The binder covers one face of a helix, together with the loop that follows it, on the crossover junction endodeoxyribonuclease RusA. This surface mixes exposed hydrophobic side chains with charged ones.

Target sequence: MTYQVSLPWPATALSPNARAHWAEKARATKKARFDARIACIDAGITKLPWERMHVDIVFCAPDWRPYDSDNALARAKSSLDGVADATGIDDRHWTYAISRGEPVEGGQILVTLSEGAA

Starting design, a helical minibinder of 94 residues: SGITFTELLAAMQAALRRLIRETRDEELRAIYAAILELLDYVDSIEDVKELFRVLLRRVGAVYREPGYSEEDVRREKDRIRRILREEIRRAARQ

Every structure and every effect on binding described here comes from a computer model's assessment of the interface, not from measurement. Each trial makes one mutation in the incumbent, the best design so far, and is compared with it.

In trial 1, what happens when binder Val54, in helix 3, is mutated to Tyr?

Prediction: Computed binding goes down sharply. Valine rests against target Ile41, whereas with tyrosine the binder cannot be placed with confidence. The large ring may not fit where the compact valine does, and the starting design remains the incumbent.

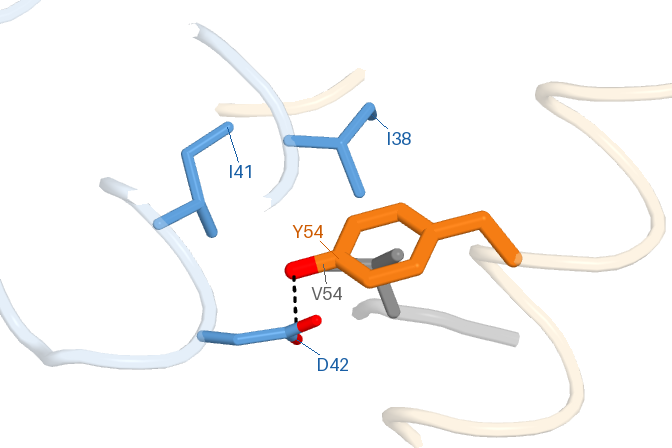
Binder Val54 to Tyr, with the old side chain in gray, the new one in orange, and target Ile38, Ile41 and Asp42 in blue. Here and below, any dashes link polar atoms that lie close in one sampled model; only those that persist from model to model count as bonds in the text.

Trial 2 changes binder Ala33 to Glu in helix 2. How does it fare?

Prediction: The mutation is predicted to be beneficial and joins the incumbent. Neither alanine nor glutamate keeps a steady contact with the target, so the contacts do not explain the gain.

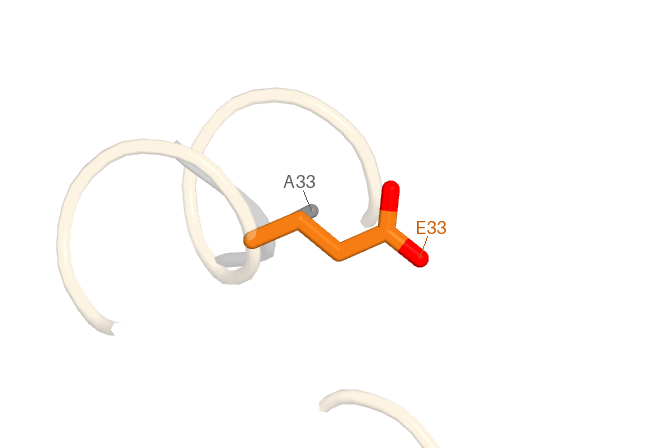
Binder Ala33 to Glu, with no target residue close enough to draw.

What does trial 3, binder Asp72 to Glu in helix 4, do?

Prediction: Computed binding stays about the same, and Asp72 is retained. The side chain lengthens while keeping its charge, and neither version makes lasting contact with the target.

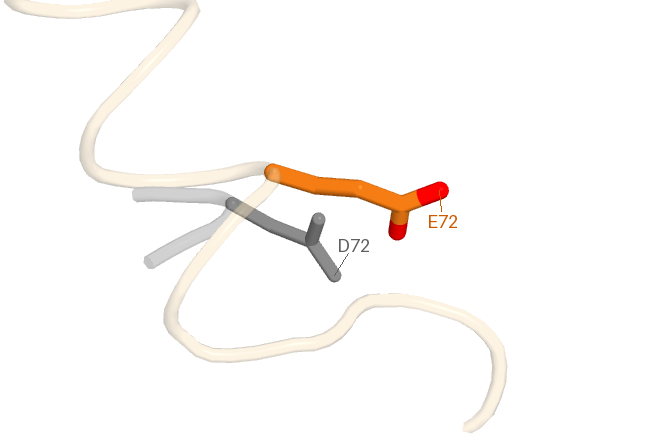
Binder Asp72 to Glu, with no target residue near enough to appear.

Trial 4 mutates binder Val42 to Phe, in the loop after helix 2. What follows?

Prediction: Predicted binding is much weaker, so valine stays. The new ring lies against target Phe34, as valine does, but binder Leu38 loses its own contact with that residue. Two aromatic rings can pack well together, yet here the added bulk seems to disturb the neighboring fit.

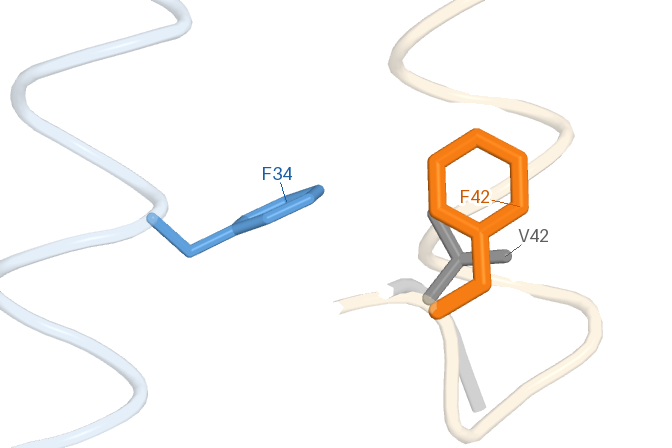
Binder Val42 to Phe, shown with target Phe34.

How does binder Val54 to Phe, in helix 3, perform in trial 5?

Prediction: It is predicted to be strongly deleterious and is dropped. In the incumbent, valine sits against target Asp42; the variant has no reliable bound arrangement. Phenylalanine lacks tyrosine's hydroxyl, which suggests that the ring they share is the difficulty.

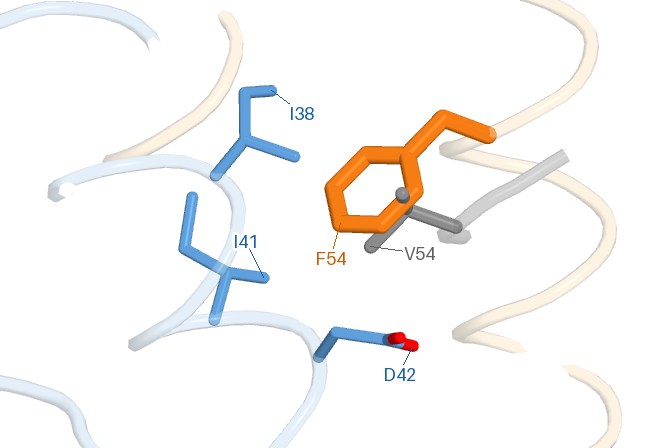
Binder Val54 to Phe, shown with target Ile38, Ile41 and Asp42.

In trial 6, what comes of changing binder Val42 to Ala in the loop?

Prediction: Computed binding goes up, and Ala42 is carried forward alongside Glu33. Valine presses against target Phe34, while alanine only grazes it. Taken with the phenylalanine result at this position, that suggests a small side chain lets the binder settle more comfortably around the target's ring.

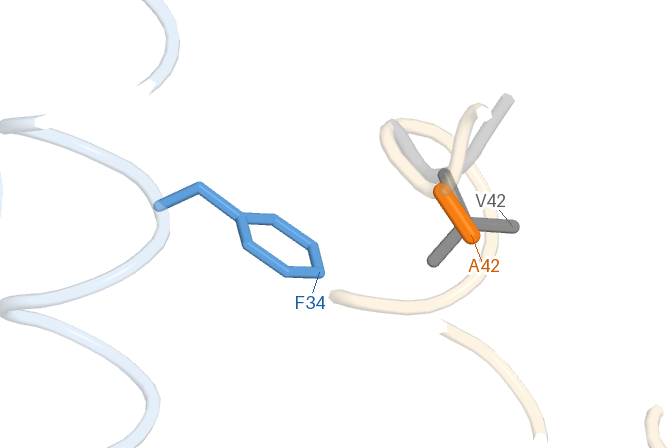
Binder Val42 to Ala, beside target Phe34.

Trial 7 takes binder Leu38 to Ala in helix 2. What is the effect?

Prediction: Predicted binding is stronger, making this variant the incumbent. Leucine contacts target Phe34, Arg37 and Ile38, whereas alanine just brushes target Phe34, Arg37 and Ile41. Contacts appear elsewhere, however: binder Ala34 with target Thr46, binder Tyr41 with target Arg37, and binder Leu51 with target Phe34. Removing bulk at one position plausibly allows the surrounding residues to close in.

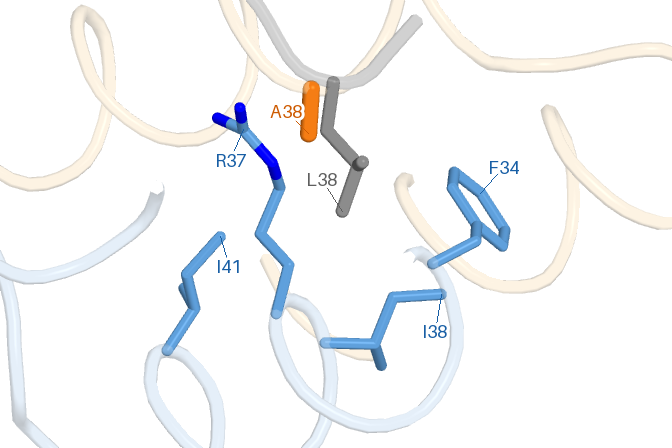
Binder Leu38 to Ala, shown with target Phe34, Arg37, Ile38 and Ile41.

What results from binder Asp47 to Asn, in helix 3, in trial 8?

Prediction: The mutation is predicted to be neutral and is not kept. Both side chains lie against target Phe34, so that contact seems not to require a charge. Binder Glu50 also comes near the similarly charged target Asp35, with no clear net cost.

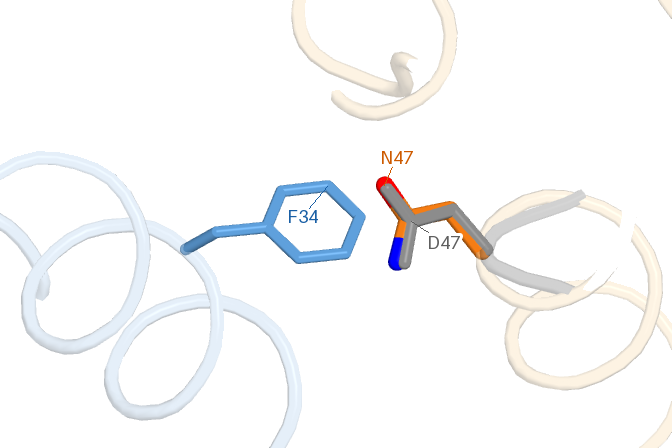
Binder Asp47 to Asn, beside target Phe34.

Trial 9 mutates binder Ile35 to Tyr in helix 2. How does the design respond?

Prediction: Computed binding goes down steeply, and the incumbent stands. Isoleucine makes only glancing contact with target Ile41, but with tyrosine the binder's placement becomes uncertain. The ring may crowd the interface or upset the binder's own helix packing; the contacts cannot settle which.

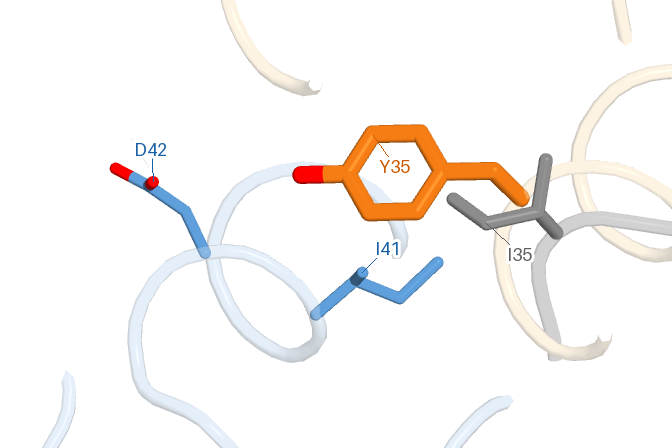
Binder Ile35 to Tyr, shown with target Ile41 and Asp42.

In trial 10, how does binder Ala38 to Glu, in helix 2, turn out?

Prediction: Predicted binding is far weaker, so alanine is retained. In place of alanine's light contacts, glutamate lies against target Arg37 and Ile41 and forms a salt bridge with that arginine. Meanwhile binder Glu37 loses its bridge to the same arginine, and binder Ala34 loses target Ile41 and Thr46. As with leucine, a longer side chain here appears to make its contacts at its neighbors' expense.

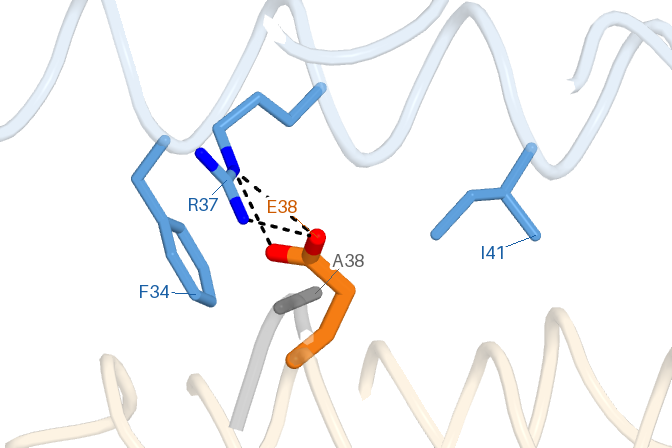
Binder Ala38 to Glu, shown with target Phe34, Arg37 and Ile41.

Trial 11 changes binder Glu37 to Arg in helix 2. What happens?

Prediction: This is predicted to be highly deleterious, and glutamate stays. Glutamate rests against target Arg37 and forms salt bridges with both it and target Lys47. The mutation removes those bridges and puts a positive charge near target Arg37, probably turning attraction into repulsion.

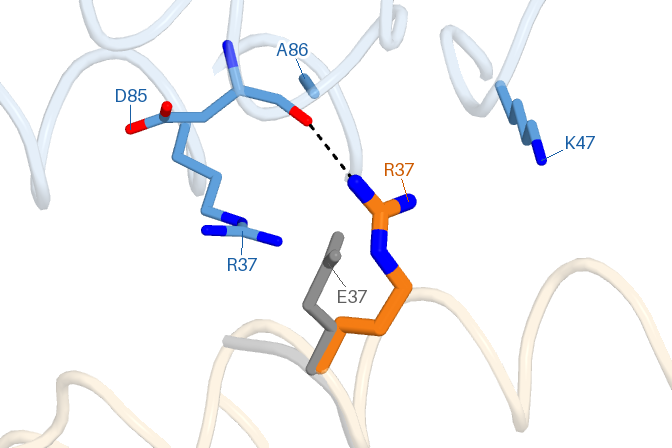
Binder Glu37 to Arg, shown with target Arg37, Lys47, Asp85 and Ala86.

What is the outcome of trial 12, binder Ala30 to Thr in helix 2?

Prediction: Computed binding is essentially unchanged, and the incumbent keeps alanine. Threonine makes fuller contact with target Thr46, which alanine only skims, but the extra contact with this loop appears to add little.

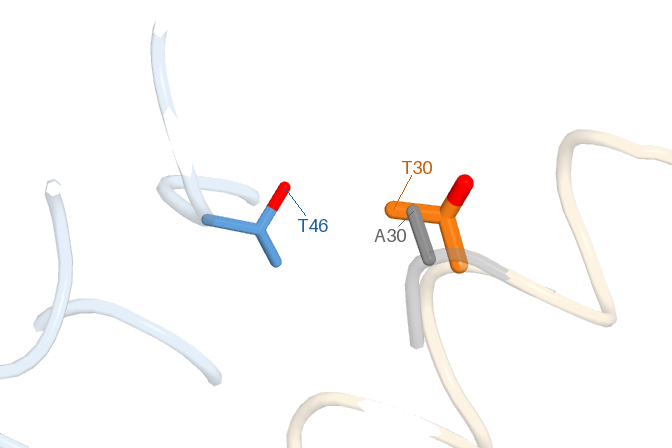
Binder Ala30 to Thr, beside target Thr46.

Trial 13 mutates binder Ala42 to Trp in the loop. How does it compare?

Prediction: Predicted binding is much weaker, and the mutation is discarded. Alanine lightly touches target Phe34. Tryptophan, for all its size, only brushes target Lys30 and Phe34, and binder Tyr41 loses contact with the latter. This fits a preference for small residues here, with alanine ahead of valine and both aromatics faring poorly.

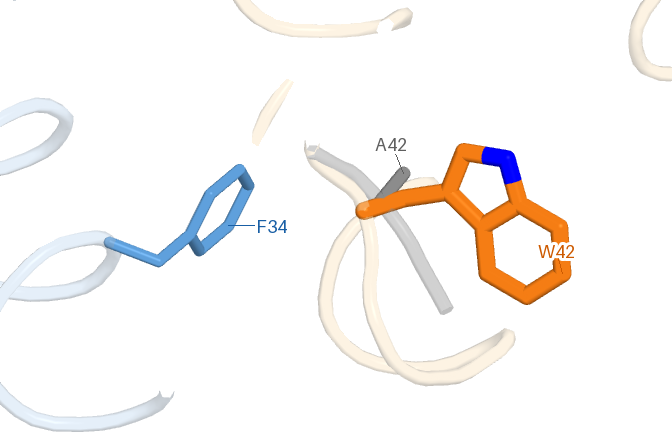
Binder Ala42 to Trp, shown with target Phe34.

In trial 14, what does binder Tyr41 to Arg, in helix 2, bring?

Prediction: The change is predicted to be neutral, so tyrosine remains. Tyrosine lies against target Phe34 and Arg37, while arginine keeps only the Phe34 contact. Its long hydrocarbon stem may stand in adequately for the ring.

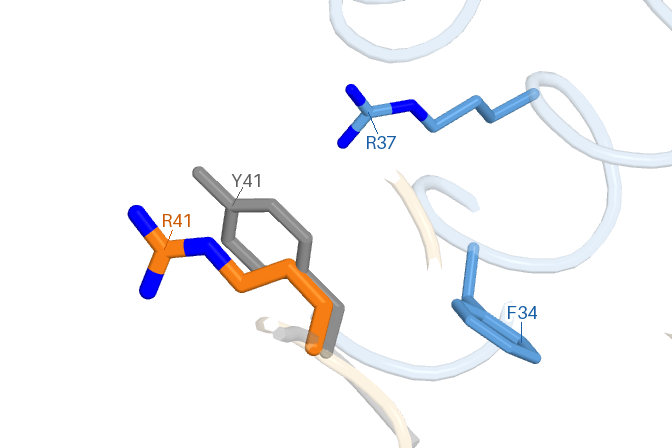
Binder Tyr41 to Arg, shown with target Phe34 and Arg37.

Trial 15 takes binder Arg58 to Tyr in helix 3. What is the result?

Prediction: Computed binding goes down a long way, and arginine is kept. Arginine stretches across target Ile41, Asp42 and Gly44, of which tyrosine retains only Gly44. A flexible, positive side chain probably follows this acidic end of the target helix better than a rigid ring can.

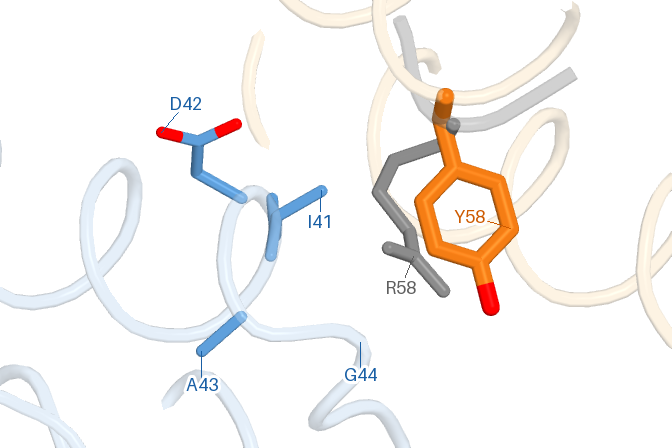
Binder Arg58 to Tyr, shown with target Ile41, Asp42, Ala43 and Gly44.

How does trial 16, binder Leu51 to Asp in helix 3, come out?

Prediction: The mutation is predicted to be severely deleterious and is set aside. Leucine nestles against target Phe34 and Ile38, whereas the variant yields no dependable model of the complex. The likely cause is the loss of hydrophobic packing, combined with the cost of pulling a charge away from water.

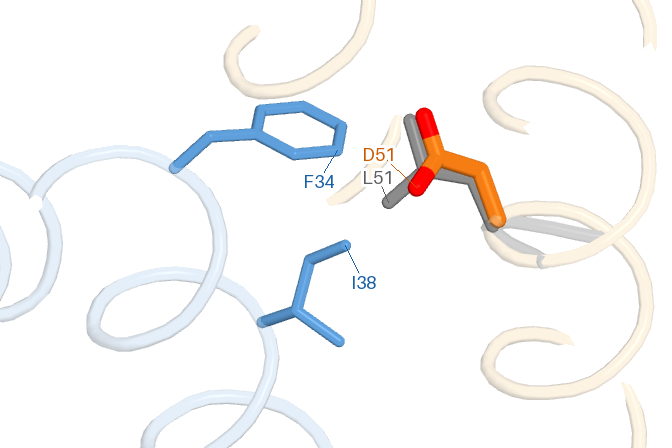
Binder Leu51 to Asp, laid onto the earlier design's pose, with target Phe34 and Ile38.

Trial 17 changes binder Val54 to Arg in helix 3. What does that do?

Prediction: Predicted binding is far weaker, leaving the incumbent in place. Valine contacts target Ile41 and Asp42; arginine contacts target Ile38 and Asp42 and forms a salt bridge with the aspartate. Over on helix 2, binder Ala34 loses target Ile41 and Thr46, and binder Tyr41 loses target Arg37. The long side chain may wedge the surfaces apart, costing more than the bridge returns.

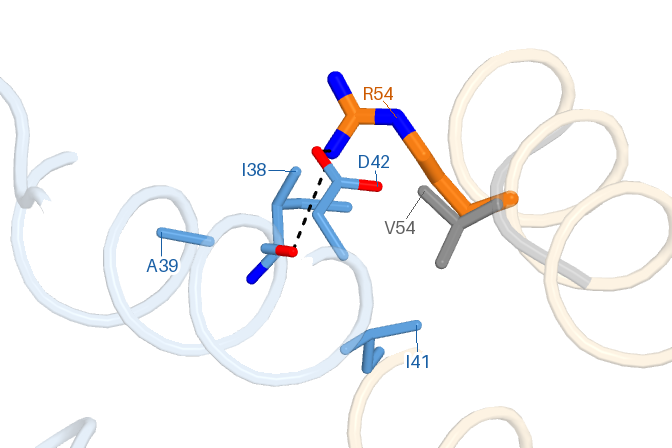
Binder Val54 to Arg, shown with target Ile38, Ala39, Ile41 and Asp42.

In trial 18, how does binder Val54 to Tyr fare now that the incumbent carries Glu33, Ala38 and Ala42?

Prediction: Computed binding again goes down sharply, and valine stays. Its contacts with target Ile41 and Asp42 give way to a complex too uncertain to interpret. Trimming side chains elsewhere has apparently made no room for a ring at this point on helix 3.

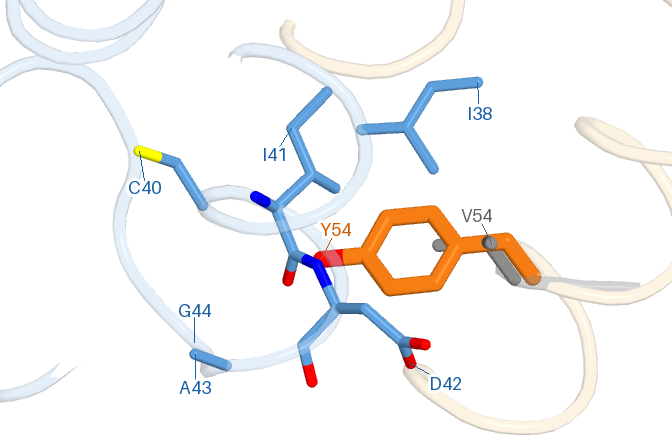
Binder Val54 to Tyr, laid onto the earlier design's pose, with target residues including Ile38, Ile41 and Asp42.

The best design overall is the one from trial 7, which combines binder Ala33 to Glu, Val42 to Ala and Leu38 to Ala. Its predicted binding is far stronger than that of the starting design, and its interface is modelled with confidence.

Final design: SGITFTELLAAMQAALRRLIRETRDEELRAIYEAILEALDYADSIEDVKELFRVLLRRVGAVYREPGYSEEDVRREKDRIRRILREEIRRAARQ

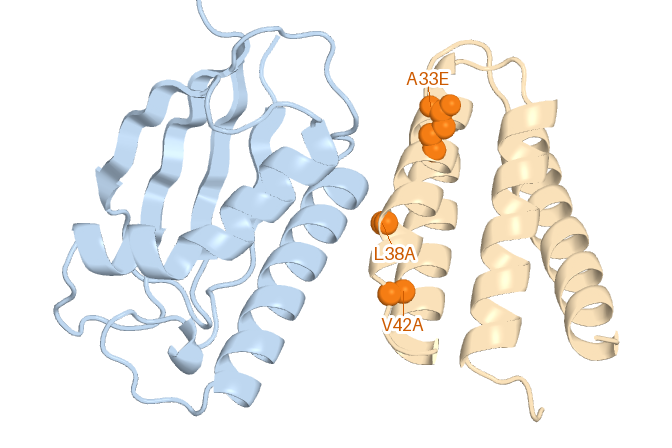
The final complex, with the target in pale blue, the binder in pale orange, and side chains that differ from the start as orange spheres.

The predictions favor a binder that fits closely over the hydrophobic strip of target Phe34, Ile38 and Ile41. Binder Leu51 covers the first two and appears to need a nonpolar side chain, while the compact binder Ala34 and Val54 meet the third. Complementary charges surround this strip. An acidic residue at binder position 37 pairs with target Arg37 and Lys47, and the long binder Arg58 lies across the end of the target helix. Salt bridges also join binder Asp43 to target Lys30 and binder Arg57 to target Asp42, although these two binder positions, like Ala34, go untested.

At binder positions 38 and 42 the predictions prefer alanine, even though it touches the target less. Binder Glu33 is favored for reasons the contacts do not reveal, and binder positions 30, 41, 47 and 72 each tolerate the one substitution tried. The binder changes that the predictions argue against are aromatic rings at 35, 42, 54 or 58, acids at 38 or 51, and arginine at 37 or 54. On this surface, they favor preserving the fit of neighboring residues over adding a salt bridge that disturbs it.